Side-chain requirements of a minibinder against a DUF7344 domain

A binder that covers a surface of mixed chemistry must bury its nonpolar side chains without stranding the charged groups beside them. The site studied here, on a DUF7344 domain-containing protein from Haloarculaceae, posed this problem: it was largely helical, with leucines and tyrosines set among acidic residues, an arginine and a histidine.

The target sequence was: MDGERGRREIERVLADRRRRYLLYCLHLHSTPQPLPDIADQVTVWETSDPATERLDERLEIYLSLYHDHLPELVEAGVVTYRQTEDDVDWDGRVTPERLDSRLERRLCEELDALLDAETCTFDCDDGGDIEP

The starting minibinder, of 84 residues, was: SYGGPNEVRVERVFVDDGQNYSLTAEAERDEEDPDIWNAVFTVVNPDKDEVVAEIEKEIRGDSREAVAAKAEDFIQRGIAVLQR

All structures and outcomes were computed, so each verdict reflects a prediction and not an assay. Each trial made one substitution in the template, meaning the best design up to that point. Residues belong to the binder unless assigned to the target.

The first trial, R77W, replaced a helix arginine that hydrogen-bonded to target Y62, Y66 and Y81 and formed a salt bridge with target D86. It was predicted to be strongly destabilizing for binding. The variant could not be placed confidently on the target, probably because a bulky, neutral indole could not reproduce that polar network.

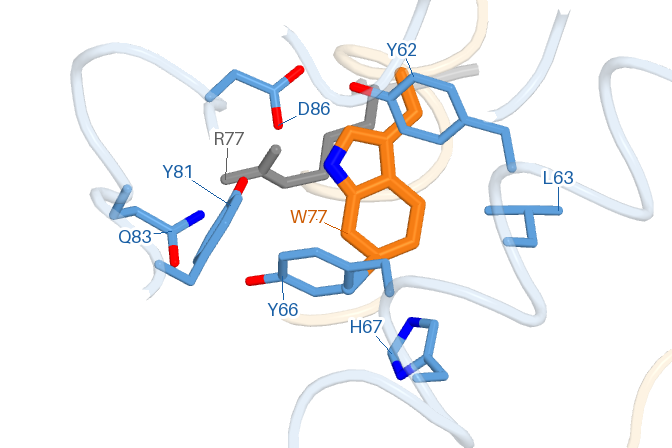
R77W is shown with the old side chain in gray, the new one in orange, and target residues including Y62, Y66, Y81 and D86 in blue. Here and below, any dashes link polar atoms that lie close in one sampled model; the description keeps to bonds found in a majority of the models.

R77Y exchanged the same arginine, with its tyrosine and aspartate partners, for a phenol. This mutant was classed as sharply affinity-reducing in the prediction. Again no reliable pose emerged, suggesting that a hydroxyl was no replacement for the charge and reach of arginine.

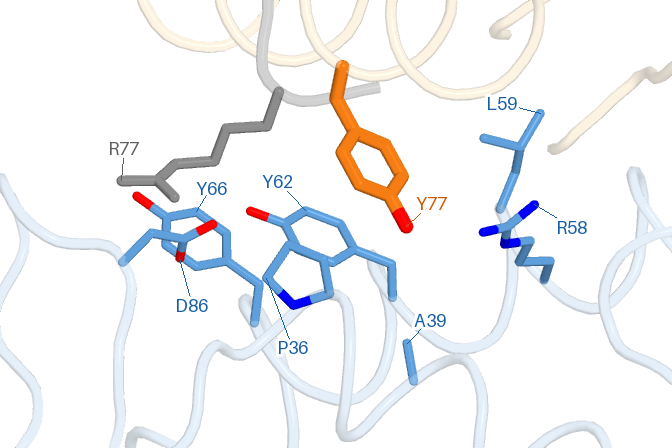
R77Y is shown with target residues including Y62, Y66 and D86.

K70R altered a helix lysine that had no persistent contact with the target. The R70 form was predicted to perform far better than the template and took its place. The arginine hydrogen-bonded to target H67, and K57 now also rested against that histidine. These contacts may have helped, although this comparison could not separate the arrival of arginine from the removal of lysine.

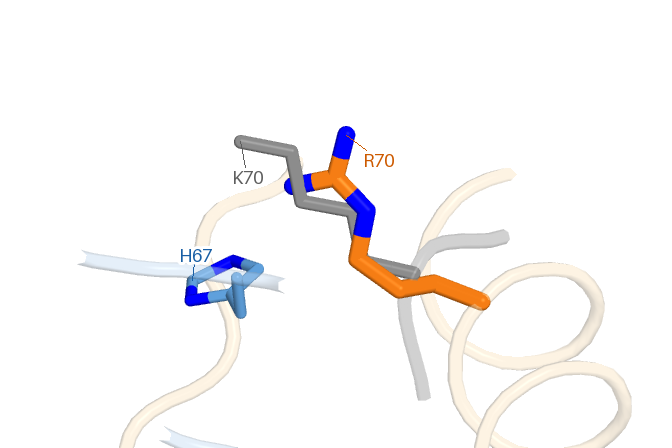
K70R is shown beside target H67.

R60P placed proline in the fourth strand, where the arginine had only grazed target H67. The computed effect on binding was destabilizing. P60 made no lasting target contact. Since little direct interaction was at stake, the likelier cost lay in the strand, which proline can distort through its constrained backbone and missing amide hydrogen.

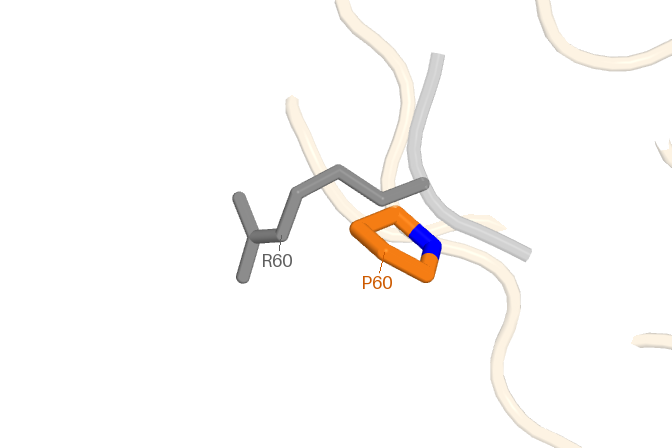
R60P is shown with no target residue near enough to be drawn.

I55Y changed a fourth-strand isoleucine that lay against target D56, L59 and E60. It was predicted to reduce affinity greatly. The tyrosine touched target E60 and L63 but not L59, while A53 lost target L55 and K57 lost its packing on target L63 and H67. The larger ring appeared to disturb the seating of the whole strand.

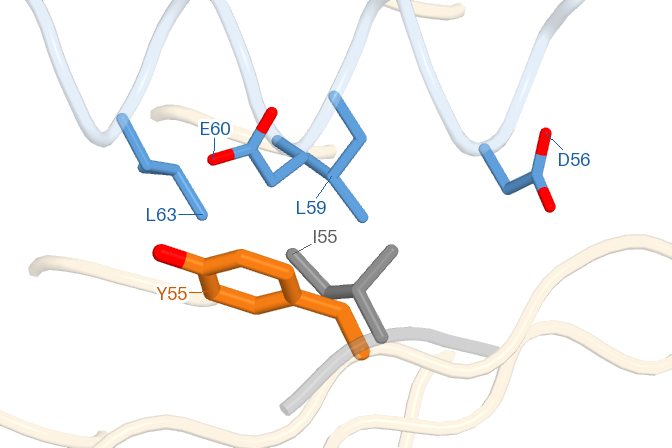
I55Y is shown with target D56, L59, E60 and L63.

E58N removed the charge from a residue of the same strand that lightly brushed target H67. Against the target, this form was expected to perform on a par with the template, which was kept. The asparagine made equally marginal contact, so the carboxylate probably contributed little.

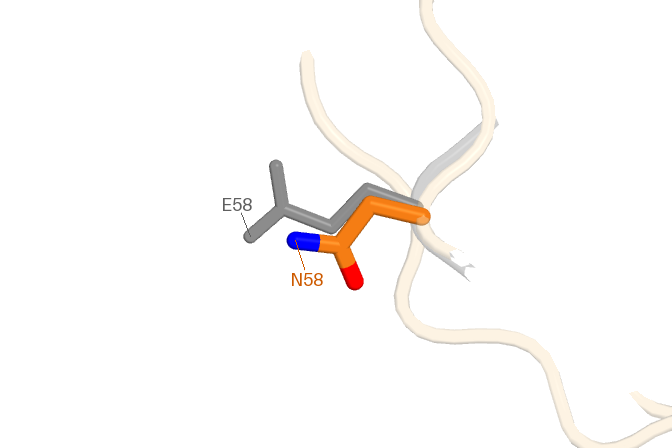
E58N is shown with no target residue within drawing range.

D73Q replaced a helix aspartate that hydrogen-bonded to target Y66. The modelled verdict was a large destabilization of binding. Glutamine retained the hydrogen bond and added packing on that tyrosine, while K57 lost contact with target H67. These changes did not readily explain so large a penalty, though the aspartate's charge may have helped to position the nearby R70 and R77.

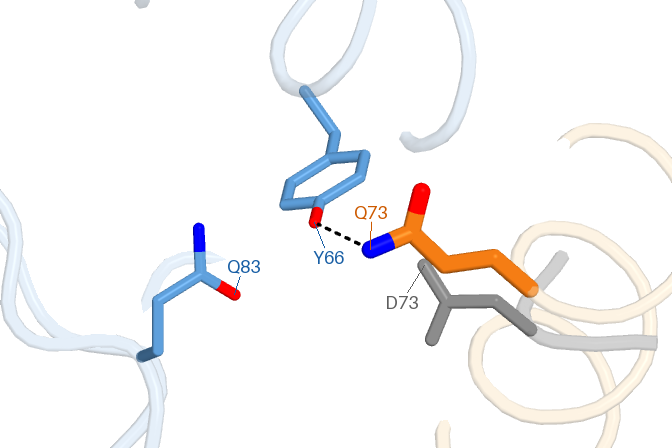
D73Q is shown with target Y66 and Q83.

I55W returned to the isoleucine lying over target D56, L59 and E60. The mutant was computed to be strongly affinity-reducing. No trustworthy arrangement of the complex was obtained. Together with the tyrosine result, this suggested that the space suited a compact aliphatic group and could not accommodate a large ring.

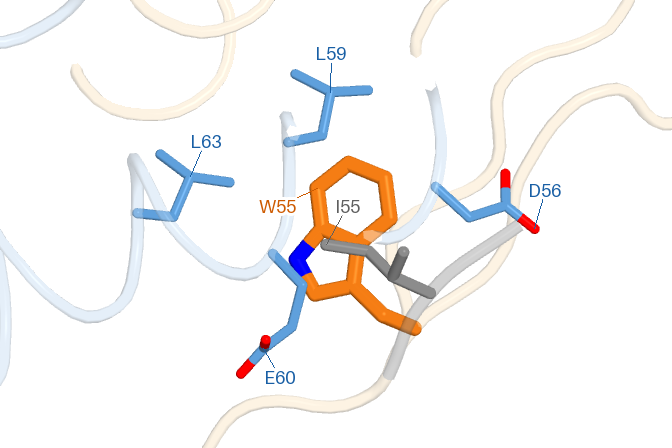
I55W is shown with target D56, L59, E60 and L63.

V43L lengthened a third-strand valine that scarcely reached target L59. The leucine form was predicted to outperform the template and was carried forward. L43 packed against target L59, its extra carbon plausibly closing a hydrophobic gap. Elsewhere, the E58 backbone gained a hydrogen bond to target H67 and R70 engaged target Y66, whereas A53 lost target L55, and E54 and I55 lost contacts with target D56. The binder thus seemed to have shifted on the site.

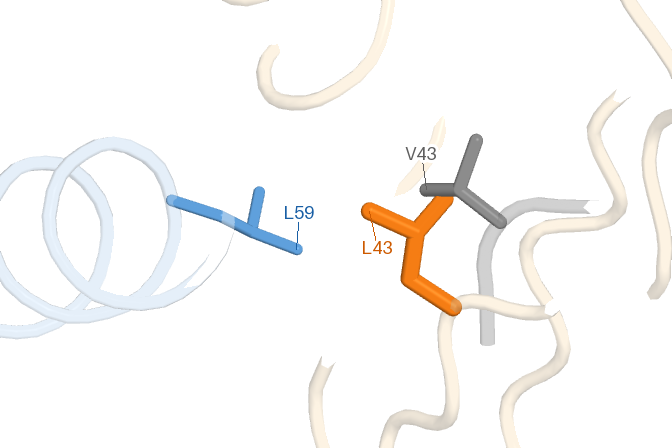
V43L is shown beside target L59.

F74M replaced a helix phenylalanine nestled among target L63, Y66 and H67. It was predicted to stabilize binding, and the variant became the template. Methionine kept the same partners, L23 gained contact with target L59 and L82 with target R58, and R77 gave up its hydrogen bond to target Y62. A flexible nonpolar chain may have let the surfaces settle together more easily than a rigid ring did.

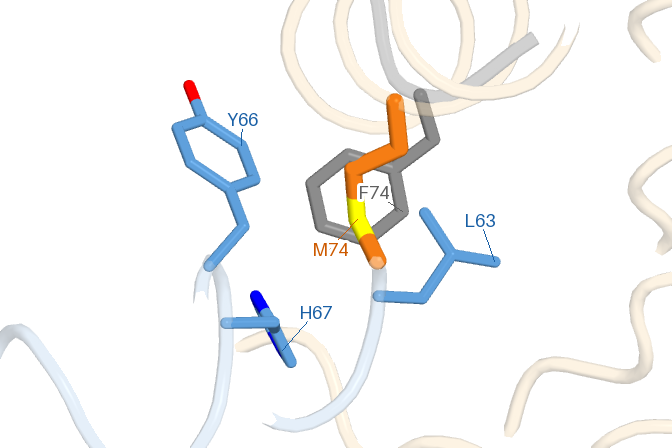
F74M is shown with target L63, Y66 and H67.

L82D introduced a carboxylate near the end of the helix, where leucine had rested on target L55 and R58. The prediction classed it as affinity-reducing. The aspartate found no stable partner, and the V81 backbone lost its hydrogen bond to target R58. Although R84 no longer lay near the like charge of that arginine, the lost packing apparently mattered more.

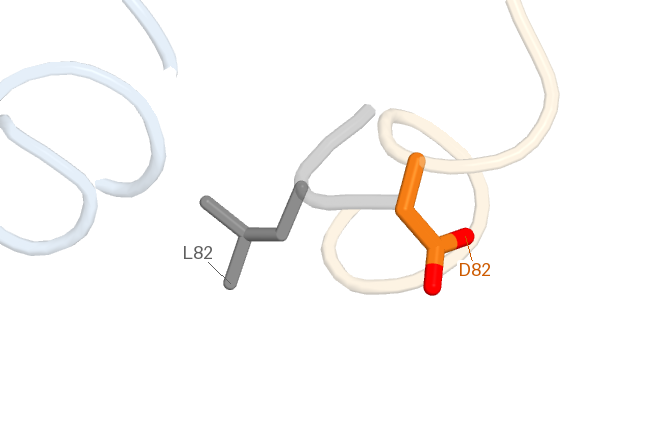
L82D is shown with the old binder laid onto the new pose and no target residue close enough to be drawn.

R70Y replaced the helix arginine that by then packed against and hydrogen-bonded to target Y66 and H67. The tyrosine form was modelled as performing about as well as the template and was not adopted. It lay against both residues and kept a hydrogen bond to the histidine, implying that positive charge was dispensable here.

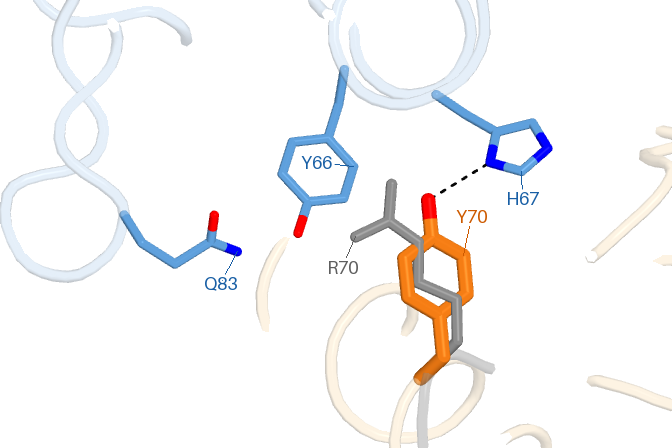
R70Y is shown with target Y66, H67 and Q83.

M74E put an acid in place of the methionine among target L63, Y66 and H67. The computed verdict was strongly destabilizing for binding. Glutamate touched target Y66 and hydrogen-bonded to target H67 but lost target L63. R70 also parted from target Y66, and K57 no longer packed on target D68. The new hydrogen bond probably could not repay the cost of burying a charge in place of nonpolar contact.

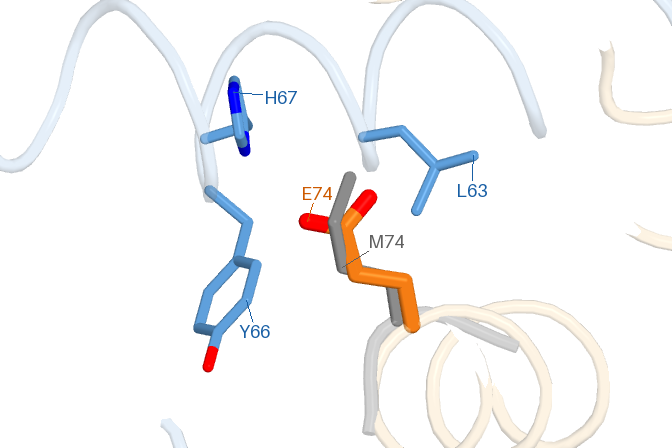
M74E is shown with target L63, Y66 and H67.

V52R changed a fourth-strand valine in only glancing contact with target L55 and D56. The mutant was predicted to be affinity-neutral, and the template stood. The arginine formed a salt bridge with target D56, but at the rim of the interface, competition from water and the cost of ordering a long side chain may have cancelled the benefit.

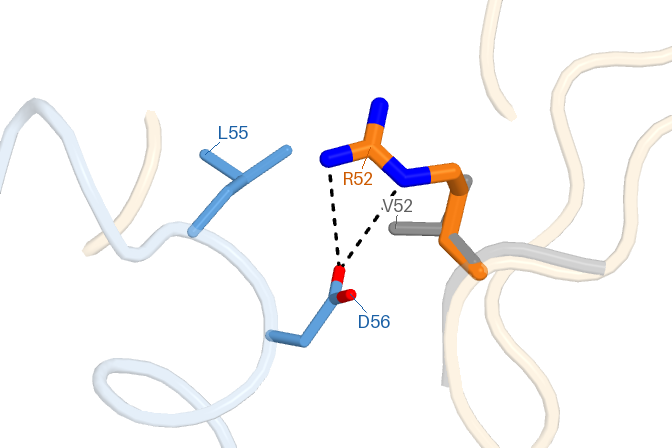
V52R is shown with target L55 and D56.

R77P removed the helix arginine that now lay on target Y62 and Y66, hydrogen-bonded to target Y66, Y81 and the Q83 backbone, and paired with target D86. This form was expected to perform far worse than the template. Proline retained only the packing on target Y62, and D73 lost its hydrogen bond to target Y66, although I55 gained target L63. As with the aromatic substitutions, loss of the polar network was the likely cause, perhaps compounded by strain in the helix.

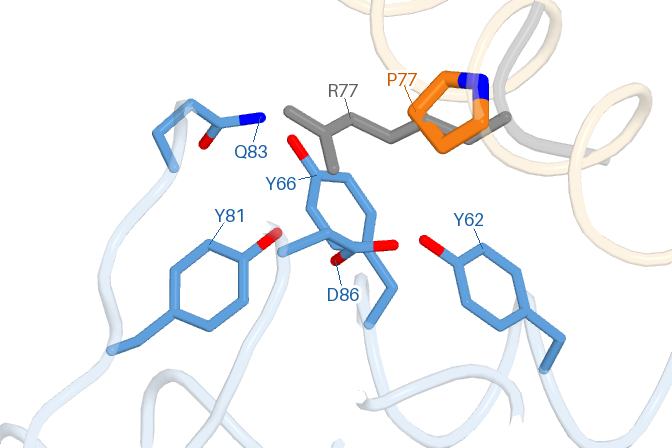
R77P is shown with target Y62, Y66, Y81, Q83 and D86.

R70D reversed the charge of the arginine contacting target Y66 and H67. It was predicted to be neutral for binding, and arginine was retained. Aspartate made no sustained target contact, K57 and E58 lost their interactions with target H67, and Y21 lost target L55. The contacts did not explain this tolerance. The earlier gain from K70R may therefore have owed more to removing lysine than to any bond made by arginine.

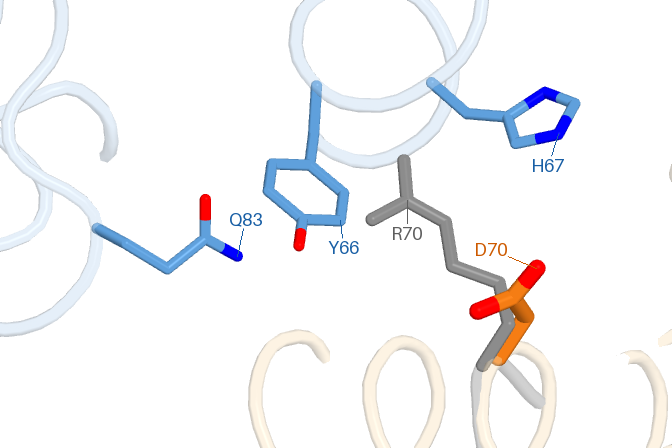
R70D is shown with target Y66, H67 and Q83.

The best design overall carried K70R, V43L and F74M. It ranked far above the starting design and had a confidently predicted interface.

Its sequence was: SYGGPNEVRVERVFVDDGQNYSLTAEAERDEEDPDIWNAVFTLVNPDKDEVVAEIEKEIRGDSREAVAARAEDMIQRGIAVLQR

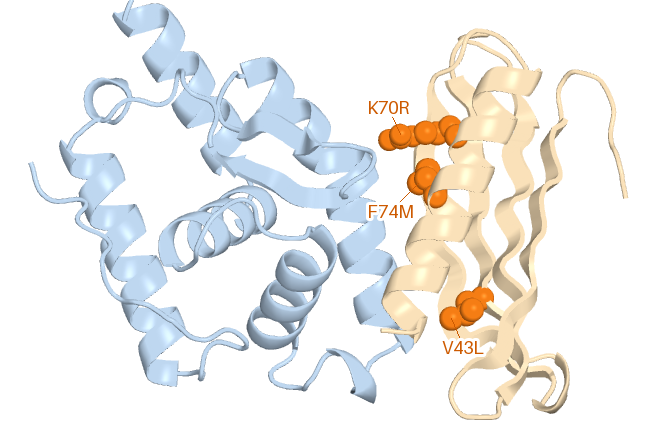
The whole final complex is shown with the target in pale blue, the binder in pale orange, and side chains that differ from the start as orange spheres.

Taken together, the predictions favored a binder that met the target's tyrosines with polar groups and its leucines with nonpolar side chains of moderate size. The polar part rested on arginine at 77, reaching target Y66, Y81, Q83 and D86, and on aspartate at 73 beside target Y66. The nonpolar part called for isoleucine at 55 and leucine at 43 over target L59, methionine at 74 against target L63, and leucine at 82 on target L55 and R58. Position 70 accepted arginine, tyrosine or aspartate, with only lysine faring poorly, and the substitutions at 52 and 58 made little difference. The predictions argued against large rings at 55, aromatics or proline at 77, proline at 60, glutamine at 73, and acids at the packing positions 74 and 82.